# Fitting a minibinder to an arginine-rimmed hydrophobic patch

This site asks a binder to bury hydrophobic side chains right beside a rim of arginines, whose charges need either water or a polar partner. The target is adenosylmethionine-8-amino-7-oxononanoate aminotransferase from Mycobacteriales, an enzyme of biotin synthesis.

Target sequence, possibly a single domain: MLRQAEVVVGRQIQFGADRRARVRGIEAGLREGLEPARSLPAVADVRVLGAIGVIEMAQPVDVPVATAAAMEHGIWLRPFRNLVYAMPPYICTQEEIGRITSAMVAVARALT

Starting minibinder, 92 residues: MSEEELKEKAERVKTAEIFFEILVHKIEDYIGYGEEFLEYIEDFAEYLSEKLKSPELMQKYLRKLKEKIVEVFPEEEREEFLKEVEEIFESQ

Folding the sequences together gives this model.
Amino acid sequence: MLRQAEVVVGRQIQFGADRRARVRGIEAGLREGLEPARSLPAVADVRVLGAIGVIEMAQPVDVPVATAAAMEHGIWLRPFRNLVYAMPPYICTQEEIGRITSAMVAVARALT
Amino acid sequence: MSEEELKEKAERVKTAEIFFEILVHKIEDYIGYGEEFLEYIEDFAEYLSEKLKSPELMQKYLRKLKEKIVEVFPEEEREEFLKEVEEIFESQ
């Protein structure tokens, strides 16, 4: 009982610390990869919180346009209100984050 | 507090509101929740605690998350998820 409780607590602690290190890496990659969207006329802002990246559009997202652009760049996005956002898995590599953010910026550009 | 500092704080609050709306959007989807989703909730709670340093906003968003979970989740499934969300917020 005590050993099993310690293993569960130990795994939680270990995953928590490992997760936070992964999240910081993903967060940095999102901030870097989404930065070009800030210069687009239709973009109000770019926001990143942990492994969630958001391009905030000035107007509600034209869903057919966004969907077509996303598919052209090999990703599926689920637009929500005026947000183009992604929630990459915590195991994503920096190369995968770069591809996701490049696709998100392309979507935002198509919506300009 | 300077005008620039007030404006920066306002942007952080707006960031929290936008991310809360995304979390709510995922809760309403229901089919996408799991351990990975709780990790996004933890990231949100950490932001409220570390970047905003506002116990008031912590309590506000915890209450709103719980209300949405109660609204969306079947009664027999909601209690465990609520407990995990509460533990995440309390651990900050």
């Amino acid at each position: 009982m005590l050993r099993q409780a310690e293993v569960v607590v130990g795994r939680q602690i270990q995953f928590g610390a490992d997760r936070r290190a992964r999240v910081r890496g993903i967060e940095a990659g999102l901030r870097e990869g989404l930065e070009p969207a800030r210069s687009l006329p239709a973009v109000a802002d770019v926001r990143v919180l942990g492994a969630i990246g958001v391009i905030e559009m000035a107007q509600p997202v034209d869903v057919p346009v966004a969907t077509a652009a996303a598919m052209e760049h090999g990703i599926w996005l689920r637009p929500f209100r005026n947000l183009v956002y992604a929630m990459p898995p915590y195991i994503c590599t920096q190369e995968e984050i770069g591809r996701i953010t490049s696709a998100m910026v392309a979507v935002a550009r198509a919506l300009t | 507090m300077s005008e620039e500092e007030l404006k920066e704080k306002a942007e952080r609050v707006k960031t929290a509101e936008i991310f809360f709306e995304i979390l709510v959007h995922k809760i309403e989807d229901y089919i996408g929740y799991g351990e990975e989703f709780l990790e996004y909730i933890e990231d949100f709670a950490e932001y409220l605690s570390e970047k905003l340093k506002s116990p008031e906003l912590m309590q506000k968003y915890l209450r709103k998350l719980k209300e949405k979970i109660v609204e969306v989740f079947p009664e027999e499934e909601r209690e465990e998820f609520l407990k995990e969300v509460e533990e995440i917020f309390e651990s900050q």

The binder presents its first two helices to the site. Each step mutates the template, meaning the best design so far, and every mutation is in the binder. All structures and outcomes here are computed predictions rather than measurements.

## Step 1: Y30->F

Binder Y30, on helix 1, has no lasting contact with the target. The takeaway for Y30->F is that predicted binding improves, and it enters the template.

F30 makes no stable contact either, so the effect may be indirect. Binder K26 now lies against target Y85 and binder D43 pairs with target R20, while binder H25 loses its hydrogen bond to Y85.

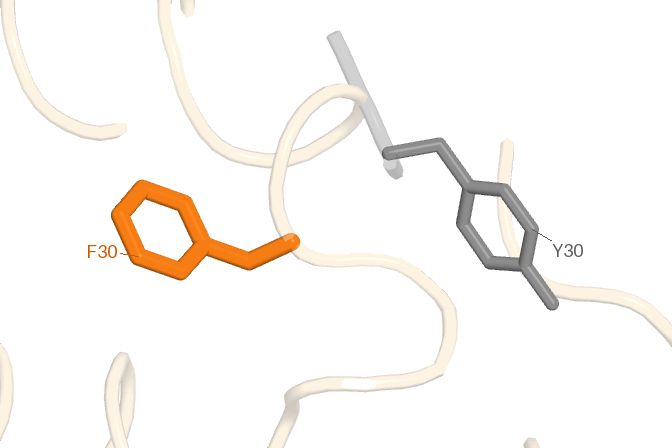
Y30->F, with the old binder overlaid on the new pose, the old side chain gray and the new orange; target residues, otherwise blue, are too distant to draw. The close-ups each come from a single predicted structure, whose polar contacts are dashed; the discussion ignores those that don't recur across predictions.

## Step 2: E11->D

Binder E11, on helix 1, forms a salt bridge with target R47 but sits near the like charge of target D45. Once E11->D is introduced, the modeled binder is neither tighter nor weaker, and the template stands.

The shorter acid keeps both the attraction and the repulsion, which probably explains the tie.

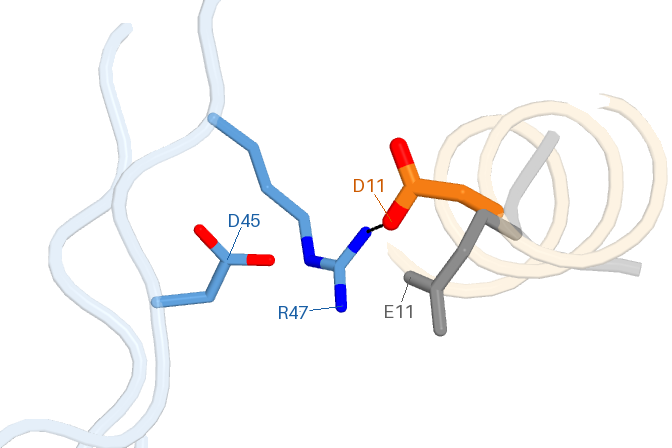
E11->D beside target D45 and R47.

## Step 3: E11->Y

The same glutamate, between target D45 and R47, now becomes aromatic. Predicted engagement is comparable to the template's, so E11 stays.

Y11 rests against R47. That packing, with relief from the nearby acid, may offset the lost salt bridge.

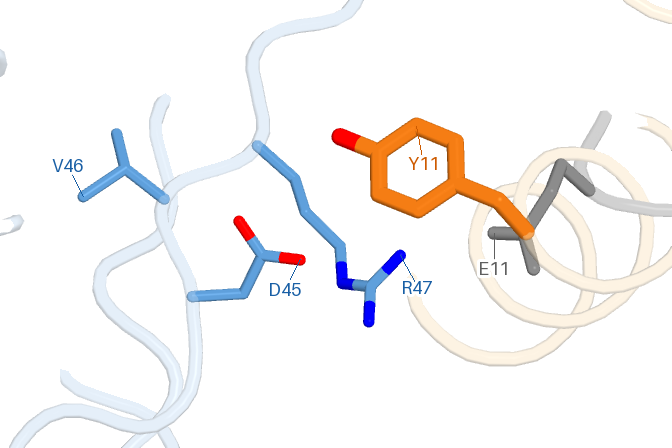
E11->Y with target D45, V46 and R47.

## Step 4: D43->S

Binder D43, on helix 2, pairs with target R20 and presses against target G50. The modeled complex suggests that D43->S tightens binding, and it is carried forward.

S43 hydrogen-bonds to R20, and binder F44 gains contact with target L49. A small neutral residue is plausibly cheaper to bury here than a carboxylate.

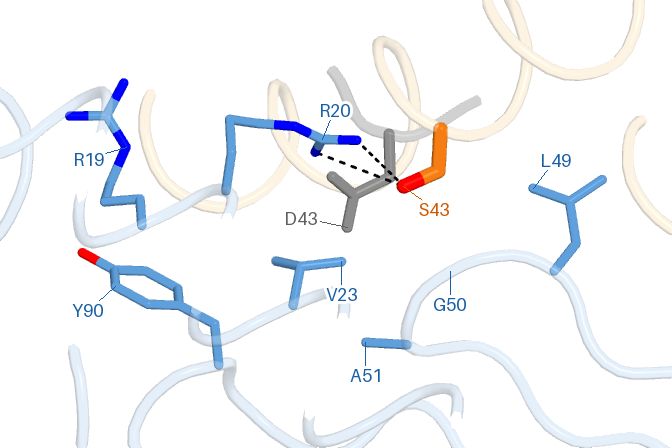
D43->S among target R19, R20, V23, L49 and G50.

## Step 5: E11->D

In the updated template, binder E11 still pairs with target R47 near target D45. On this prediction, shortening it again makes binding no different, and E11 is retained.

D11 preserves both relationships. Binder E39 loses contact with target Y90, apparently at little cost.

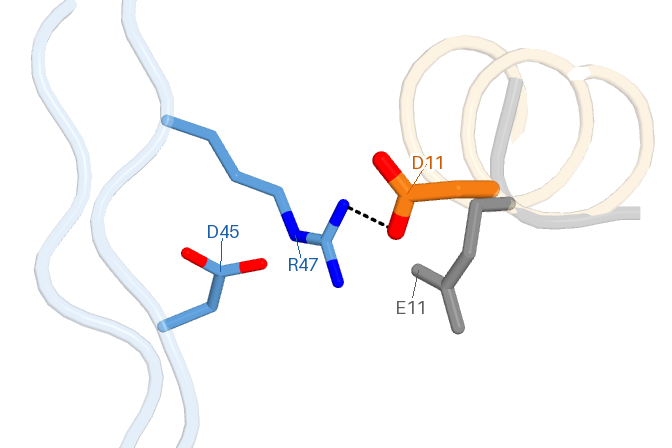
E11->D next to target D45 and R47.

## Step 6: E36->N

Binder E36, on helix 2, only grazes target A5 and V9. With E36->N, predicted binding deteriorates, so the mutation is dropped.

N36 lies against target P89 and Y90 and hydrogen-bonds to the Y90 backbone. Meanwhile, binder I22 and K26 lose their packing against target I52 and Y85, respectively. The new attachment may come at the expense of how helix 1 sits.

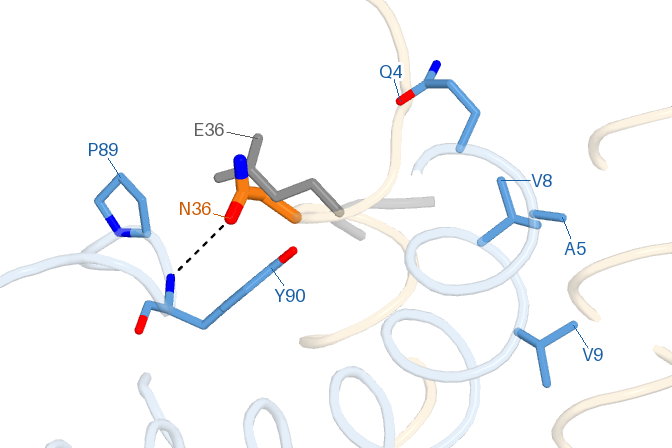
E36->N with target A5, V9, P89 and Y90.

## Step 7: E35->D/F37->V/S43->F/Y47->K

On helix 2, E35 contacts target I13, F37 brushes target M87, S43 hydrogen-bonds to target R20, and Y47 covers target L49. With these mutations, the binder is predicted to be far weaker, and none is kept.

D35 and V37 make no lasting contact, F43 meets target R19 and V23, and K47 pairs with target E27 while still touching L49. The pose shifts, and binder Y40 leaves target A51 and I52. Bulk at position 43 is a plausible cause, though it is not isolated.

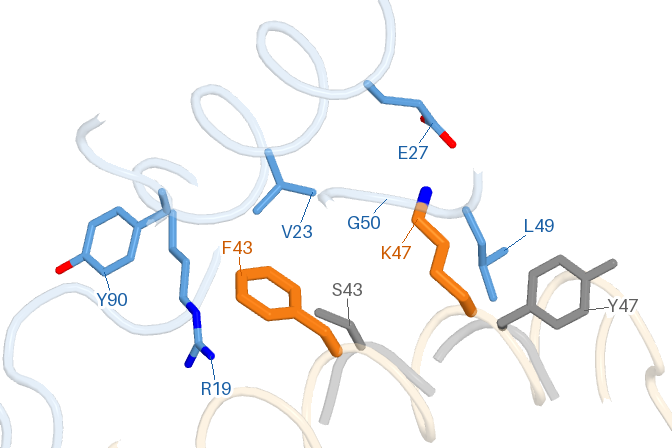
S43->F/Y47->K near target R19, V23, E27 and L49, with the old binder overlaid on the new pose.

## Step 8: L6->E/F19->V/K26->E/D29->S

On helix 1, F19 spreads across target R47, V48, L49, I52 and V54, and K26 lies against target Y85 and M87. Binder L6 and D29 have no stable partners in this template. Computed engagement improves, and all four mutations are carried forward.

V19 touches just L49 and I52. E26 keeps the lysine's packing and adds a salt bridge to target R78 and a hydrogen bond to Y85. S29 skims R78, and E6 stays free. Binder E11 and T15 gain contacts with R47, so the smaller valine may let the helix settle, but no single mutation can take the credit.

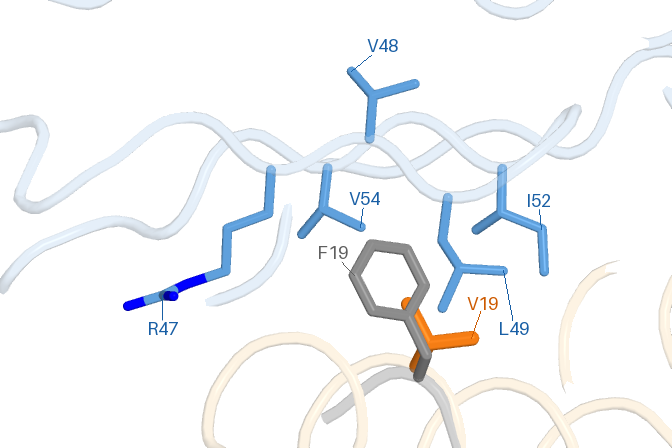
F19->V against target R47, V48, L49, I52 and V54.

## Step 9: I22->M/Y40->V/E42->Y/Y47->L

Binder I22 sits on target V54, L83 and Y85. Binder Y40 contacts target A51, I52 and M87 and hydrogen-bonds to the backbone of M87 and P88. E42 pairs with target R19 and R20, and Y47 covers target L49. The model suggests that this set loosens binding greatly, and the template stands.

M22 adds contact with I52, L47 keeps L49, and Y42 trades the salt bridges for packing against target F15 and R20 and a hydrogen bond to R20. V40 loses A51 and the backbone hydrogen bonds, and the binder shifts. Losing that tyrosine anchor is a likely, though unproven, cause.

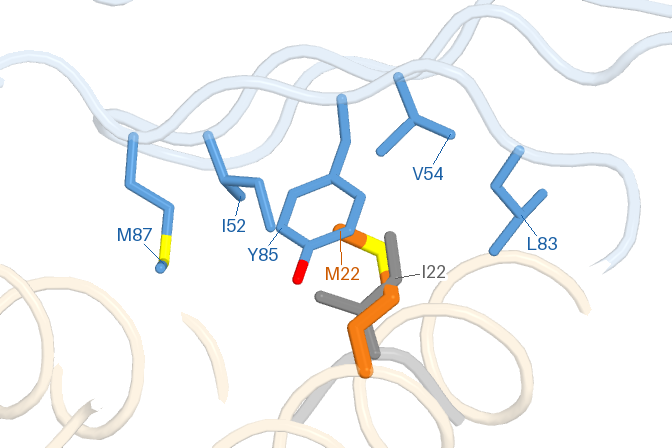
I22->M among target I52, V54, L83, Y85 and M87.

## Step 10: F20->L/S29->D/E39->I/K53->G

Binder S29 skims target R78, and E39 packs and pairs with target R19; binder F20 and K53 have no stable partners. On this prediction, binding would be about the same, so the set is not adopted.

D29 gains a salt bridge to R78, while I39 gives one up and lies against R19 and target Y90. L20 and G53 remain free, and binder V19 loses target I52. These changes may simply cancel.

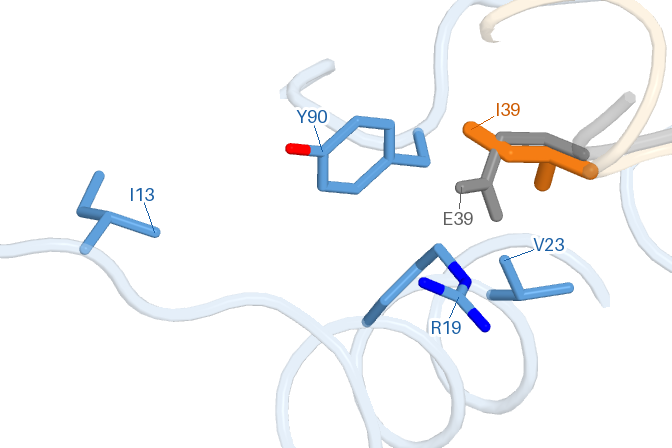
E39->I with target I13, R19, V23 and Y90.

## Step 11: E11->Q/V19->L/S29->R/E46->K

Binder E11 and E46 pair with target R47 and R20, respectively; V19 touches target L49 and I52, and S29 skims target R78. The upshot is that predicted binding deteriorates, leaving the template unchanged.

Q11 hydrogen-bonds to R47 and L19 keeps the valine's partners, but K46 disengages and R29 puts a positive charge against R78. Binder E42 and F44 also lose contacts. Making this face more positive opposite arginines probably contributes.

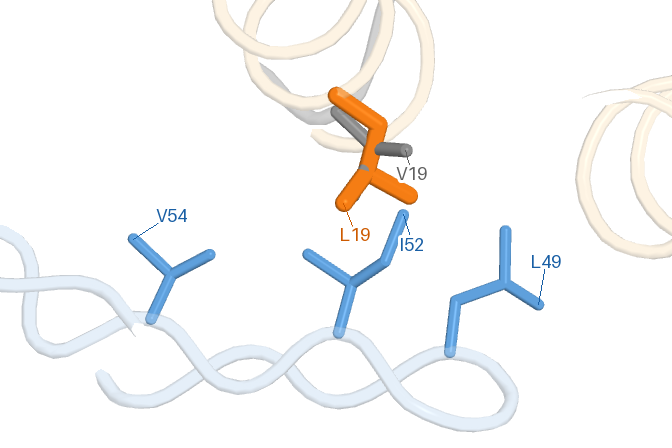
V19->L against target L49, I52 and V54.

## Step 12: E6->L/F30->Y/S49->A/F73->L

Of these binder residues, only F30 reaches the target, lightly, at M87. Once they are mutated, the modeled binder is neither tighter nor weaker, and the template stays.

None of the replacements makes a stable contact. Restoring Y30 carries no net cost in this company, despite step 1, and the contacts do not explain why.

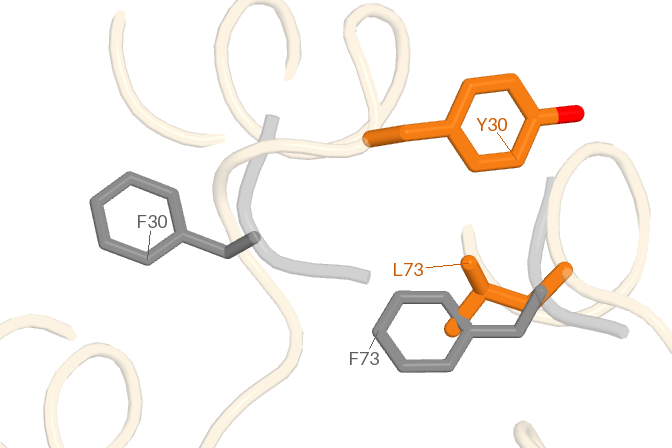
F30->Y/F73->L, with the old binder overlaid on the new pose and no target residue near enough to draw.

## Step 13: R12->N/E26->K/E39->L/K68->R

Binder E26 engages target R78, Y85 and M87, and E39 pairs with target R19; binder R12 and K68 lack stable contacts. Predicted engagement is comparable to that of the template, which is retained.

K26 keeps only the packing against Y85 and M87, L39 meets target V23 and Y90, and N12 and R68 stay free. Either the polar contacts of E26 matter little, or another mutation compensates.

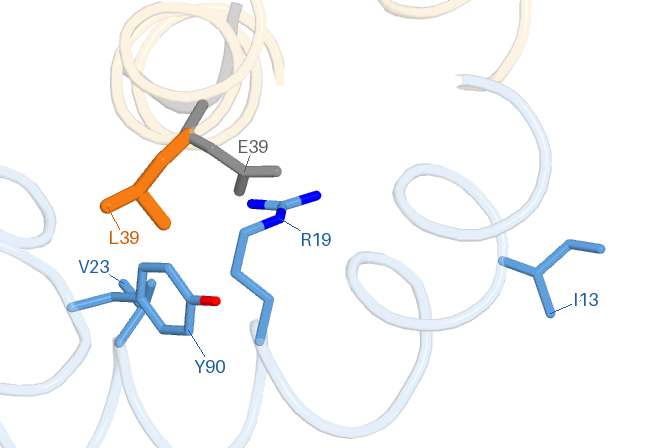
E39->L with target I13, R19, V23 and Y90.

## Step 14: Y47->R

Binder Y47 lays its ring on target L49. The modeled complex suggests that Y47->R loosens binding, so tyrosine stays.

The new arginine still touches L49 and pairs with target E27, but it also presses against target R24. Binder Y40 loses target I52, among other rearrangements. Charge repulsion and loss of the ring may outweigh the added ion pairing.

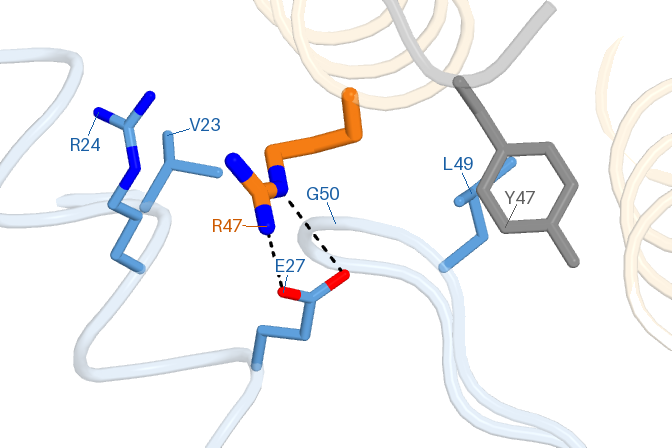
Y47->R near target R24, E27 and L49.

## Step 15: E36->L/E39->L/S43->A/K68->R

Binder E39 pairs with target R19, and S43 now only brushes target R20, V23, L49 and G50; binder E36 and K68 are unengaged. On this prediction, the set makes binding no different, and it is not kept.

L39 lies against R19 and target Y90, A43 grazes L49 and G50, and L36 and R68 stay free. Position 43 seems to need smallness more than a hydroxyl.

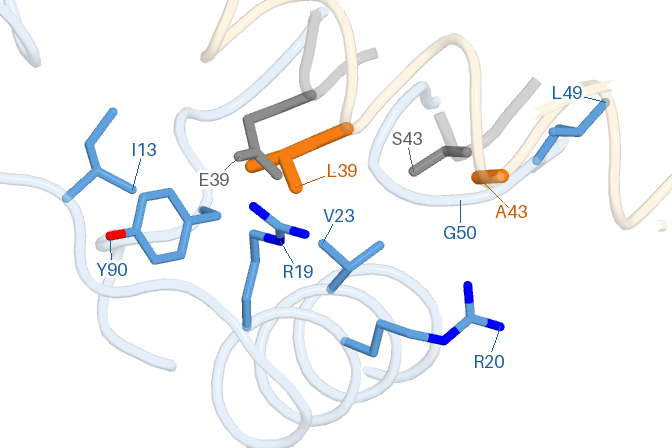
E39->L/S43->A among target R19, R20, L49, G50 and Y90.

## Step 16: E11->V/S29->F/E36->Y/E42->K

Binder E11 pairs with target R47, and E42 with target R19 and R20; S29 skims target R78, and E36 is unengaged. Here predicted binding holds steady, and the template is unchanged.

V11 keeps a hydrogen bond to R47 through its backbone, F29 rests on R78, and Y36 and K42 make no lasting contact. Binder I22 regains target I52. The lost salt bridges may be worth little in water, or new packing may replace them.

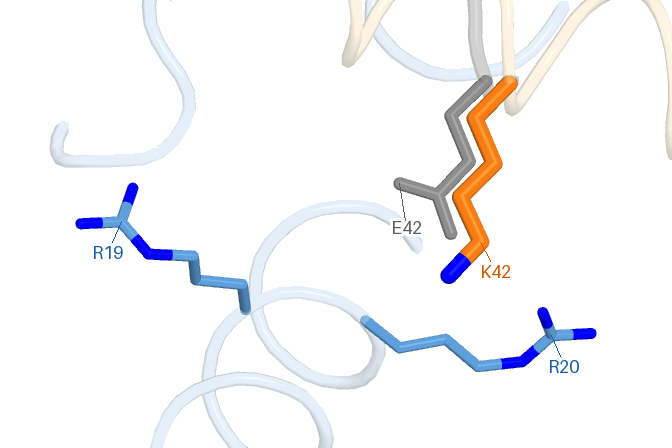
E42->K beside target R19 and R20.

## What this target wants

The best design carries L6->E/F19->V/K26->E/D29->S/Y30->F/D43->S, from steps 1, 4 and 8. It is predicted to bind far better than the start, with a confidently modeled interface.

Final sequence: MSEEEEKEKAERVKTAEIVFEILVHEIESFIGYGEEFLEYIESFAEYLSEKLKSPELMQKYLRKLKEKIVEVFPEEEREEFLKEVEEIFESQ

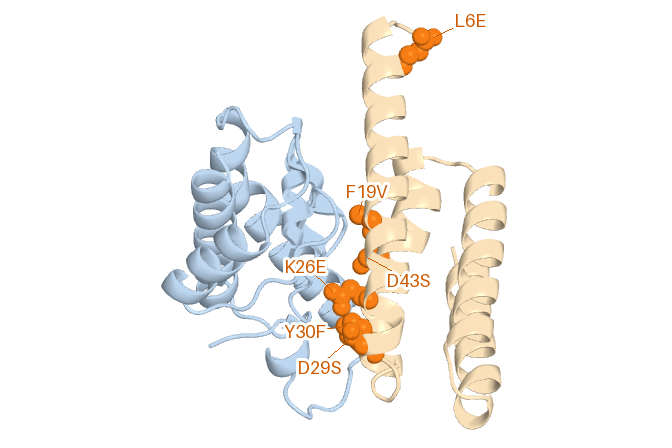
The final complex, with the target pale blue, the binder pale orange and side chains that differ from the start as orange spheres.

The predictions favor a hydrophobic center. On helix 1, binder I18, V19, I22 and L23 cover target L49, I52, V54, L83 and Y85. On helix 2, F44 and Y47 also meet L49, while Y40 combines packing with hydrogen bonds to the target backbone. Both tyrosines look worth keeping, although only Y47 is tested alone. Binder position 43, facing target G50, does best small and neutral.

Around that center, the favored design meets arginines with acids: binder E11, E21 and E26 pair with target R47, R81 and R78, respectively, and binder E39, E42 and E46 with the target's R19 and R20. Several of these bridges appear negotiable, since position 11 tolerates tyrosine and, in combinations, 39 accepts aliphatic residues and 26 and 42 accept lysine.

The predictions argue against arginine at binder position 47 and asparagine at 36. Less certainly, they disfavor bulk at 43, a short side chain at 40, and positive charges at 29 and 46 together. A new contact at the rim seems a poor trade when it disturbs the packing at the center.